Client: What is the target, and where does the binder sit?

Consultant: It is a dehydrogenase from Paenibacillus, possibly just one domain of it. The site is an exposed strand with neighbouring loops and a helix.

Client: Here is the target sequence: MHISLQGLRLLLVGGSGTLGGCLLEKMLQEGAIVAATYNQTPIHITENHMGIQDRLHVGHLDVTNTELLDESLQVLMDGLEWVDGLVFNAGIINDASFDEMSYAQWREVMQVNLDGAFLVSQKVSQLMKARGRGKIIHVSSYRGIVGSSQQSNYAASKAGLNALTKSMARELGSFGIAVNAICPGFMRTNLNRHHAGKYQKALEESLLSRISTPEETANFILYLLSEHVANVSGQIFQMDSRG

And the starting design, a 63-residue minibinder: SVEEDMKELEEIAEQIKKAAKKNGKIAPGWHISIYRSKKNPSEYFLVLRVAIRPMTEEEKKKA

In silico complex, binder last:
Amino acid sequence: MHISLQGLRLLLVGGSGTLGGCLLEKMLQEGAIVAATYNQTPIHITENHMGIQDRLHVGHLDVTNTELLDESLQVLMDGLEWVDGLVFNAGIINDASFDEMSYAQWREVMQVNLDGAFLVSQKVSQLMKARGRGKIIHVSSYRGIVGSSQQSNYAASKAGLNALTKSMARELGSFGIAVNAICPGFMRTNLNRHHAGKYQKALEESLLSRISTPEETANFILYLLSEHVANVSGQIFQMDSRG
Amino acid sequence: SVEEDMKELEEIAEQIKKAAKKNGKIAPGWHISIYRSKKNPSEYFLVLRVAIRPMTEEEKKKA
């Protein structure tokens, strides 16, 4: 079986990070037309992207600018025309101990990770309803399942995203729209290479004595977006071997 | 390089947003599309699209 996304029109919100960049590369390699966004860190465009005619659109999107969000999304849709799939991968952390976390630190994370997912998914689902089909994938986290010390805002936002995924699946299924969440496990990135304790703990907690790669998480997301998956919705997929 | 060209065009997009605000307008979003010439495959186009509209009364109060 070959996983092809040929001709699928995908909106990738958060295309510049380790997983986002991996997703973008693989989506384009498999024949998708992609509108990819960033907020703070620009997407790196390379010669690999230049061999992909008429299939890459790059834009800036701040999901917290709620007054303009619908219009900003519509500008991205100018290049995409319609949306077959949404991958919401935007997210931030702003860690503090629970006792010292300010309301501003709490609100900021909730606004991006949960409110942003809601607002973008709401707009995109309206477009998908008009076509009677679509696939929405929320990139959540293992921390949304188990919690995390010093990350009550992040963990709450991702747990809320899991619940939102399930509710949307129940409501949107009659319109031919599937909604799922991916909870990536610990992945080695440039940002976390120096956190040997977190890596070792992830290994110790893993039933298979390994950690996940961005590539295998991205491949699973691509599979869910493909024509090979028709009857999977409302699911929260934990993408590692931690119990 | 294409990366340098993209950075330059993103900077131009931000300048257009600033100019729009000075003229009582707002730029809700932009994107850059990458096209390879069908006539000459060794050439490419970077196309910047910027949406511009007048500010609402509420937006004027916040500006």

How do they fit together?

Consultant: The binder's first strand pairs with the target's strand at L56 and V58, while its first helix lies against target Y38, H44 and I45. The structures and effects are all computed, not measured, and come from comparing modelled interfaces.

Client: Take the binder's first strand. What does S33->Q do?

Consultant: It makes a poorer predicted binder than the starting design. S33 hydrogen-bonds to target H57, whereas the glutamine variant cannot be placed reliably. The longer side chain may overshoot a partner that serine reaches comfortably.

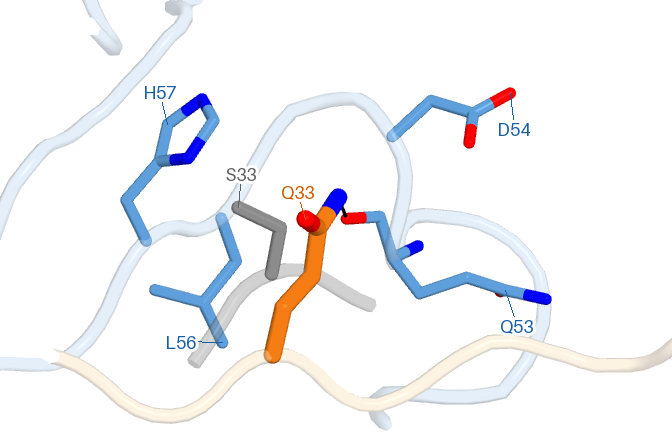
S33->Q near target Q53, D54, L56 and H57, with the old side chain gray, the new one orange and target residues blue. Here and below, any dashes link polar atoms that lie close in one sampled model; the text counts only contacts that most of the models share.

Client: And its neighbour, I34->V?

Consultant: That is a far better predicted binder, and it becomes the current lead. Valine gives up isoleucine's contact with target I45 but still rests against M50 and L56 and keeps the backbone hydrogen bond to L56. Binder R36 gains a salt bridge to target E47, while binder E10 loses its hydrogen bond to target Y38. Perhaps the smaller branched side chain lets the strand settle more snugly.

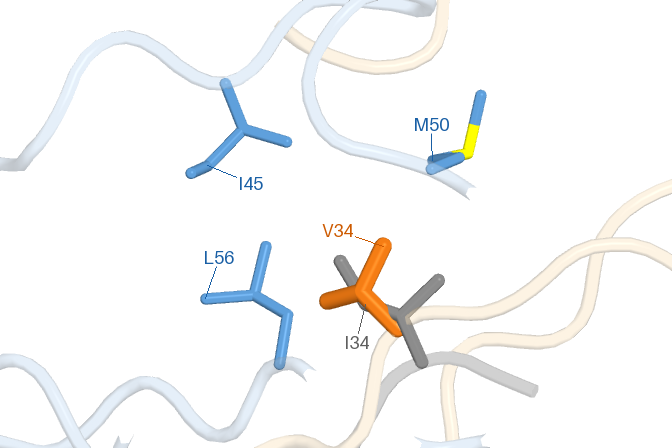
I34->V beside target I45, M50 and L56.

Client: What about I32->L on that strand?

Consultant: The predicted binder is much poorer than the current lead. I32 pairs with target V58 through a backbone hydrogen bond, and with leucine no dependable arrangement emerges. Leucine is the same size but branches further from the backbone, so shape may matter here.

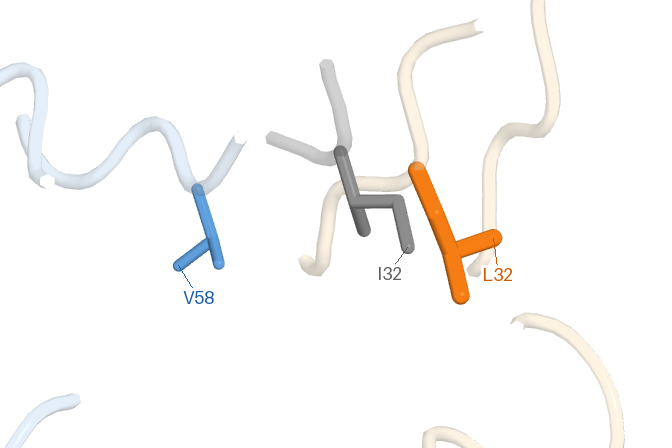
I32->L near target V58, with the variant overlaid on the earlier design's pose.

Client: How does Y44->F fare, on the binder's second strand?

Consultant: It gives a far poorer predicted binder. Y44 leans on target M50, and without its hydroxyl the binder's position becomes uncertain. Phenylalanine could offer the same ring, so that contact doesn't explain the loss.

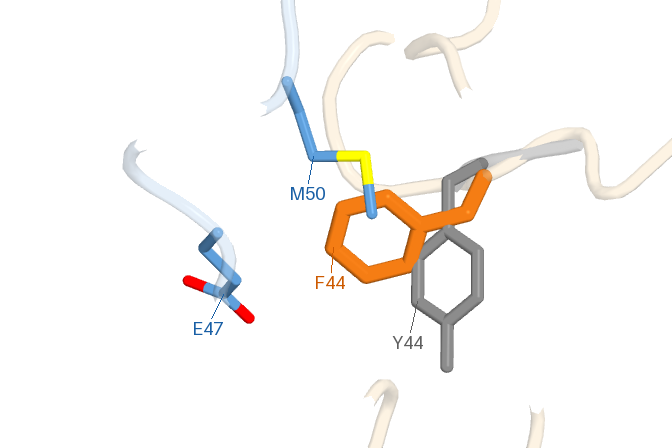
Y44->F beside target E47 and M50.

Client: Back at binder position 32, what happens with I32->W?

Consultant: This variant is also a much poorer predicted binder. With no trustworthy placement, the backbone pairing to target V58 can no longer be counted on. As with leucine, the side chain's shape may not suit this strand position.

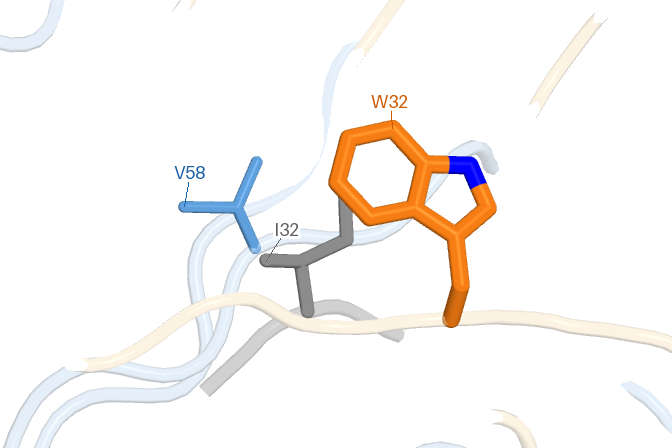
I32->W near target V58, superimposed on the earlier design's pose.

Client: And R53->S, in a binder loop?

Consultant: It is about as good a predicted binder, so the current lead stays. Arginine lies against target E71 in a salt bridge, while serine makes no lasting contact. Binder I26 also leaves target L68, and binder K62 loses its salt bridge to target E67, though binder E10 regains its bond to target Y38. These salt bridges seem dispensable, perhaps because water competes for the charges.

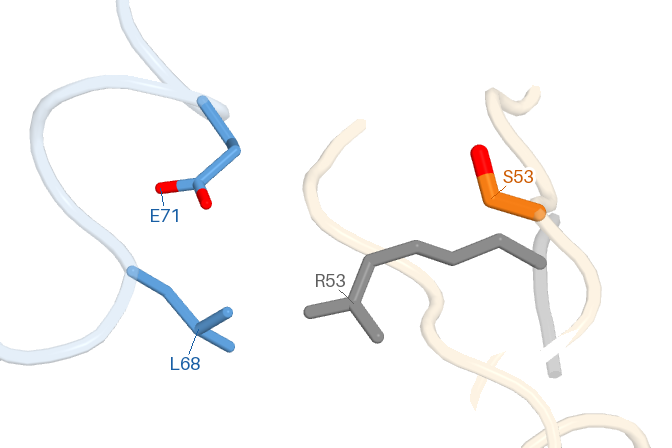
R53->S near target L68 and E71.

Client: What does E3->N do in the binder's first helix?

Consultant: It yields a better predicted binder and joins I34->V in the current lead. Like glutamate, asparagine touches and hydrogen-bonds to target H44, but it also meets I45 and bonds to its backbone. The short amide seems well matched to this loop. Elsewhere, binder E10 recovers its bond to target Y38, binder H31 trades target H57 for V75, and binder V2 and M6 lose target T46 and I45, respectively.

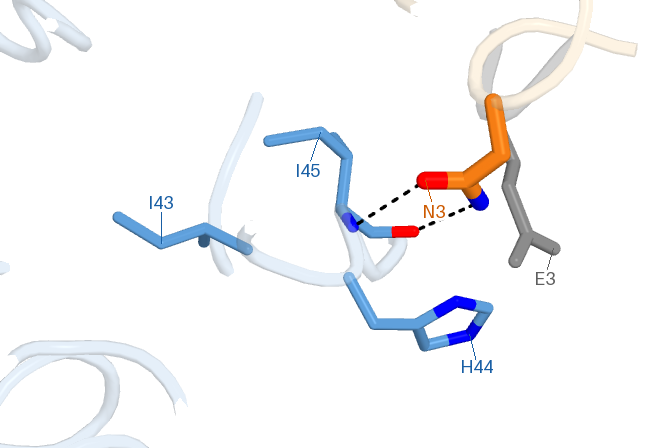
E3->N alongside target I43, H44 and I45.

Client: And W30->V, on the first strand?

Consultant: A far poorer predicted binder results. Tryptophan covers target Y38, G59 and H60, while the valine variant has no convincing bound position. Glycine leaves room for a broad ring to approach the target's backbone, and valine is probably too small to fill it.

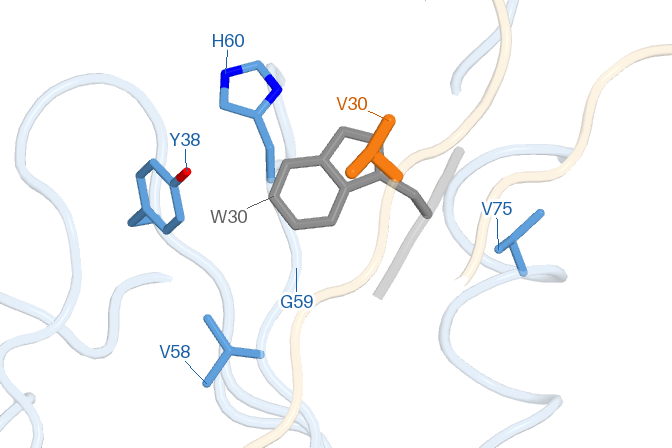
W30->V laid onto the earlier design's pose, near target Y38, V58, G59, H60 and V75.

Client: What about E10->D, in the first helix?

Consultant: Predicted binding is much poorer. Glutamate both hydrogen-bonds to target Y38 and lies against it, but the shorter aspartate keeps only the bond. Binder W30 also loses target Y38 and G59, and binder K38 loses target I52. The hydrogen bond alone appears insufficient.

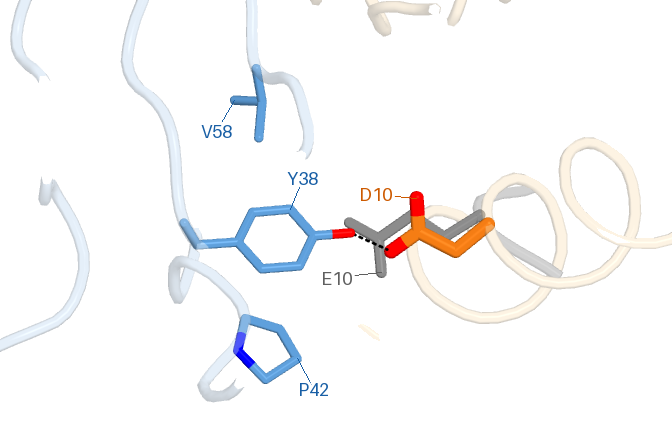
E10->D near target Y38, P42 and V58.

Client: And E10->Y at the same spot?

Consultant: As a predicted binder it is roughly level with the current lead, which keeps E10. Tyrosine drops the hydrogen bond but nestles against target Y38 and P42. The ring's wider contact may make up for the missing bond.

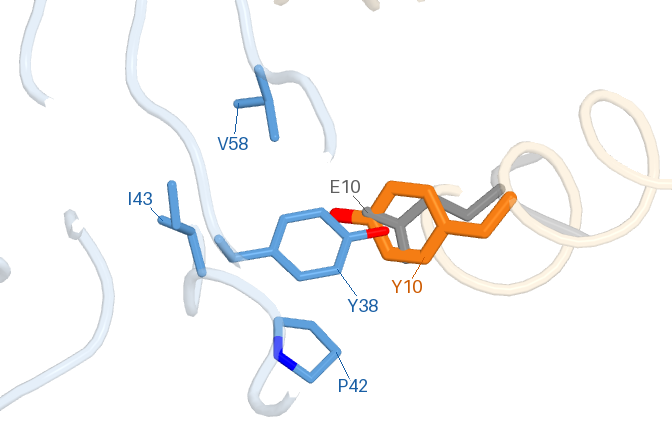
E10->Y near target Y38, P42, I43 and V58.

Client: How about V2->T, at the start of that helix?

Consultant: That mutation makes a far poorer predicted binder. Valine touches target I45 and M50, and threonine only I45. Binder V34 loses M50 too, binder Y35 loses target Q53, and the salt bridge from binder R36 to target E47 disappears. Swapping a methyl for a hydroxyl probably unsettles this hydrophobic cluster.

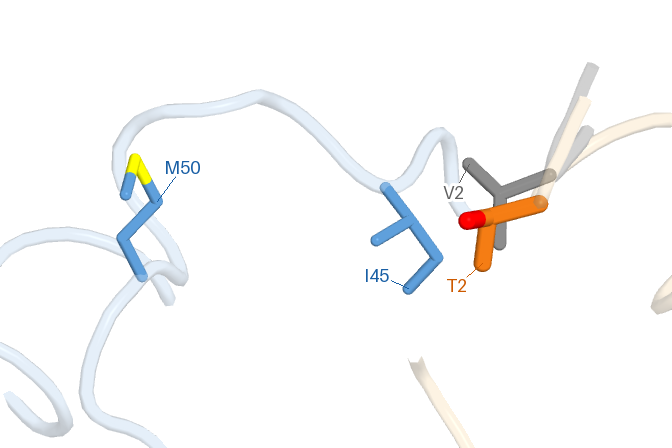
V2->T beside target I45 and M50.

Client: What comes of P28->M, in the loop before the first strand?

Consultant: It is neither a better nor a poorer predicted binder to speak of, and P28 stays. Both residues sit against target E71 and make a backbone hydrogen bond to S72, so proline's ring seems unnecessary for either.

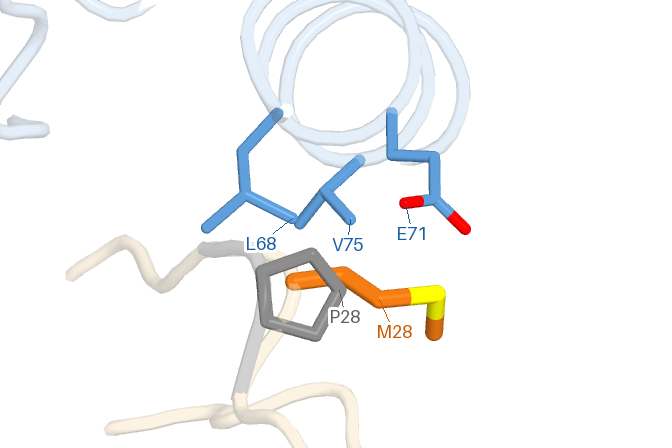
P28->M near target L68, E71 and V75.

Client: And I32->V on the first strand?

Consultant: The variant is a much poorer predicted binder. The backbone bond to target V58 survives, and binder H31 shifts from target V75 to H57, which hardly explains so large a drop. With leucine and tryptophan also faring badly, isoleucine's exact size and shape may support the binder's own fold.

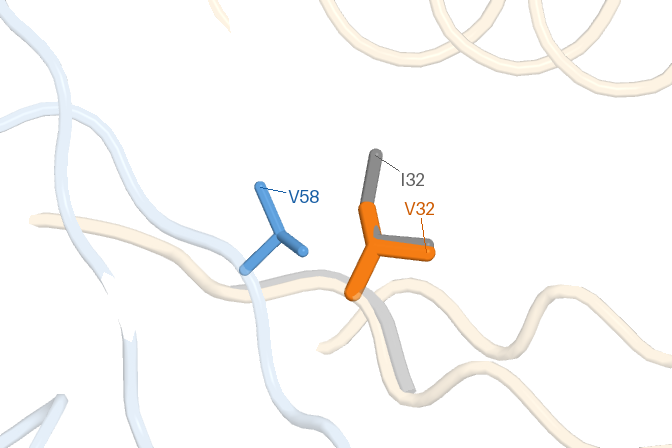
I32->V next to target V58.

Client: What does E10->Q do?

Consultant: It leaves a far poorer predicted binder. Glutamine still touches target Y38 but loses the hydrogen bond. Binder H31 gains target H57, and binder K38 loses target I52. Taken together, the variants suggest that position 10 needs close contact with Y38 plus something more, either glutamate's hydrogen bond or tyrosine's reach to target P42.

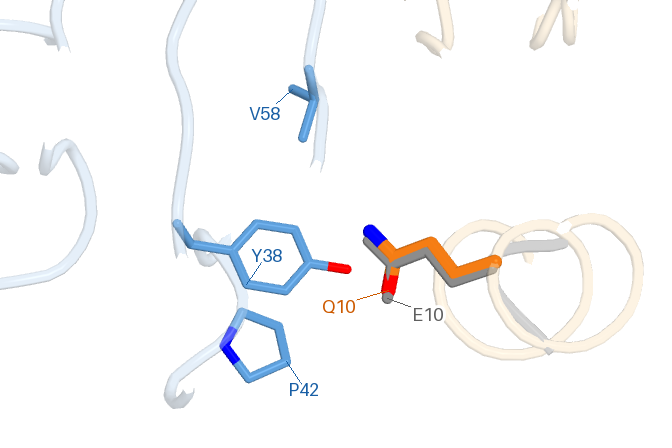
E10->Q near target Y38, P42 and V58.

Client: And H31->Y, on the first strand?

Consultant: This is a better predicted binder, and it joins I34->V+E3->N in the current lead. Histidine touches only target V75, whereas tyrosine spans H57, V75 and G79. Its larger ring likely fills the space between the target's strand and helix more fully.

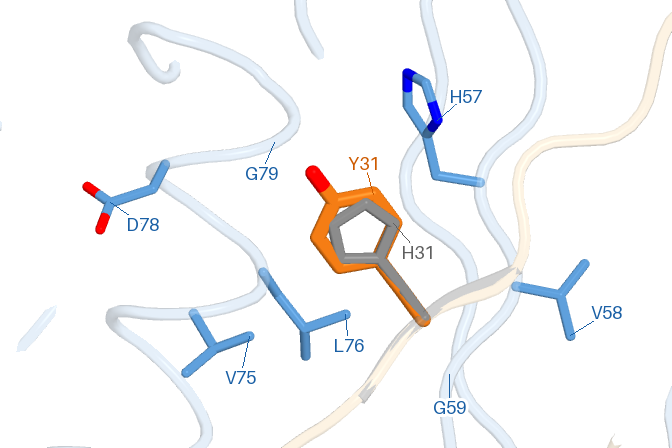
H31->Y among target H57, V58, G59, V75, L76, D78 and G79.

Client: What about K38->E, in the loop after that strand?

Consultant: Predicted binding is essentially unchanged, and the current lead keeps K38. Either side chain rests against target I52, though binder Y35 loses target Q53. The contact probably uses the side chain's carbon stem, so reversing the charge matters little.

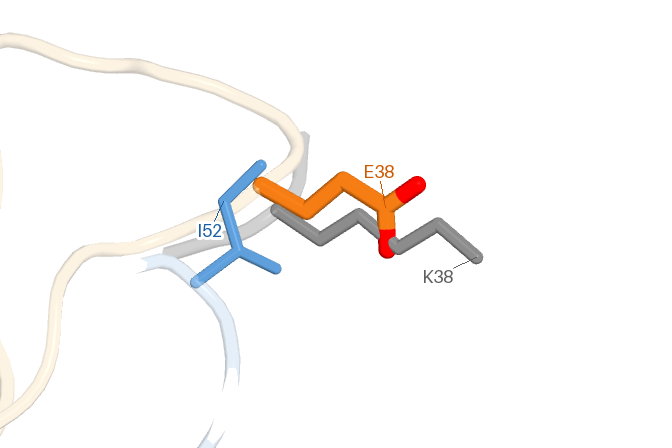
K38->E beside target I52.

Client: Which design is best overall?

Consultant: The one carrying E3->N+H31->Y+I34->V. It is a far better predicted binder than the start, and its interface is modelled with confidence.

Its sequence is: SVNEDMKELEEIAEQIKKAAKKNGKIAPGWYISVYRSKKNPSEYFLVLRVAIRPMTEEEKKKA

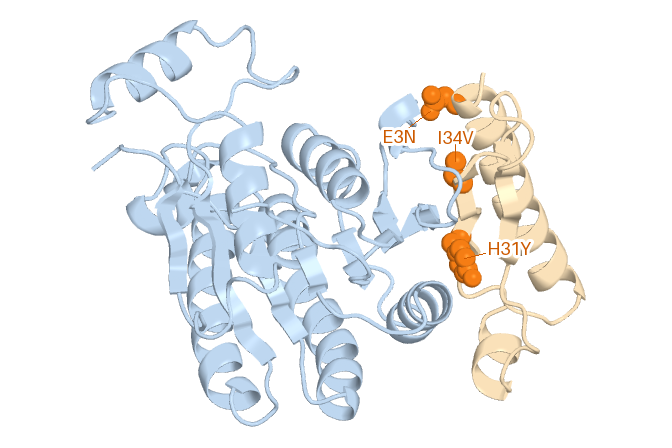
The whole final complex, with the target pale blue, the binder pale orange and side chains that differ from the start as orange spheres.

Client: So what does this target want from a binder?

Consultant: The predictions favor a strand that pairs with target L56 and V58, with isoleucine at binder position 32 and a compact valine at 34. Along it, they favor tryptophan at 30 over target G59 and H60, tyrosine at 31 between target H57 and V75, and a small serine at 33 bonding to H57.

Around target M50, they favor hydrophobic V2 and intact Y44 on the binder. Asparagine at binder position 3 suits target H44 and the I45 backbone, and glutamate or tyrosine at 10 suits target Y38. Binder loop positions 28, 38 and 53 tolerate the changes tried.

The predictions argue against shrinking binder W30, lengthening S33, making V2 polar, removing the Y44 hydroxyl, or putting aspartate or glutamine at 10. They also disfavor replacing I32, even with its closest chemical relatives.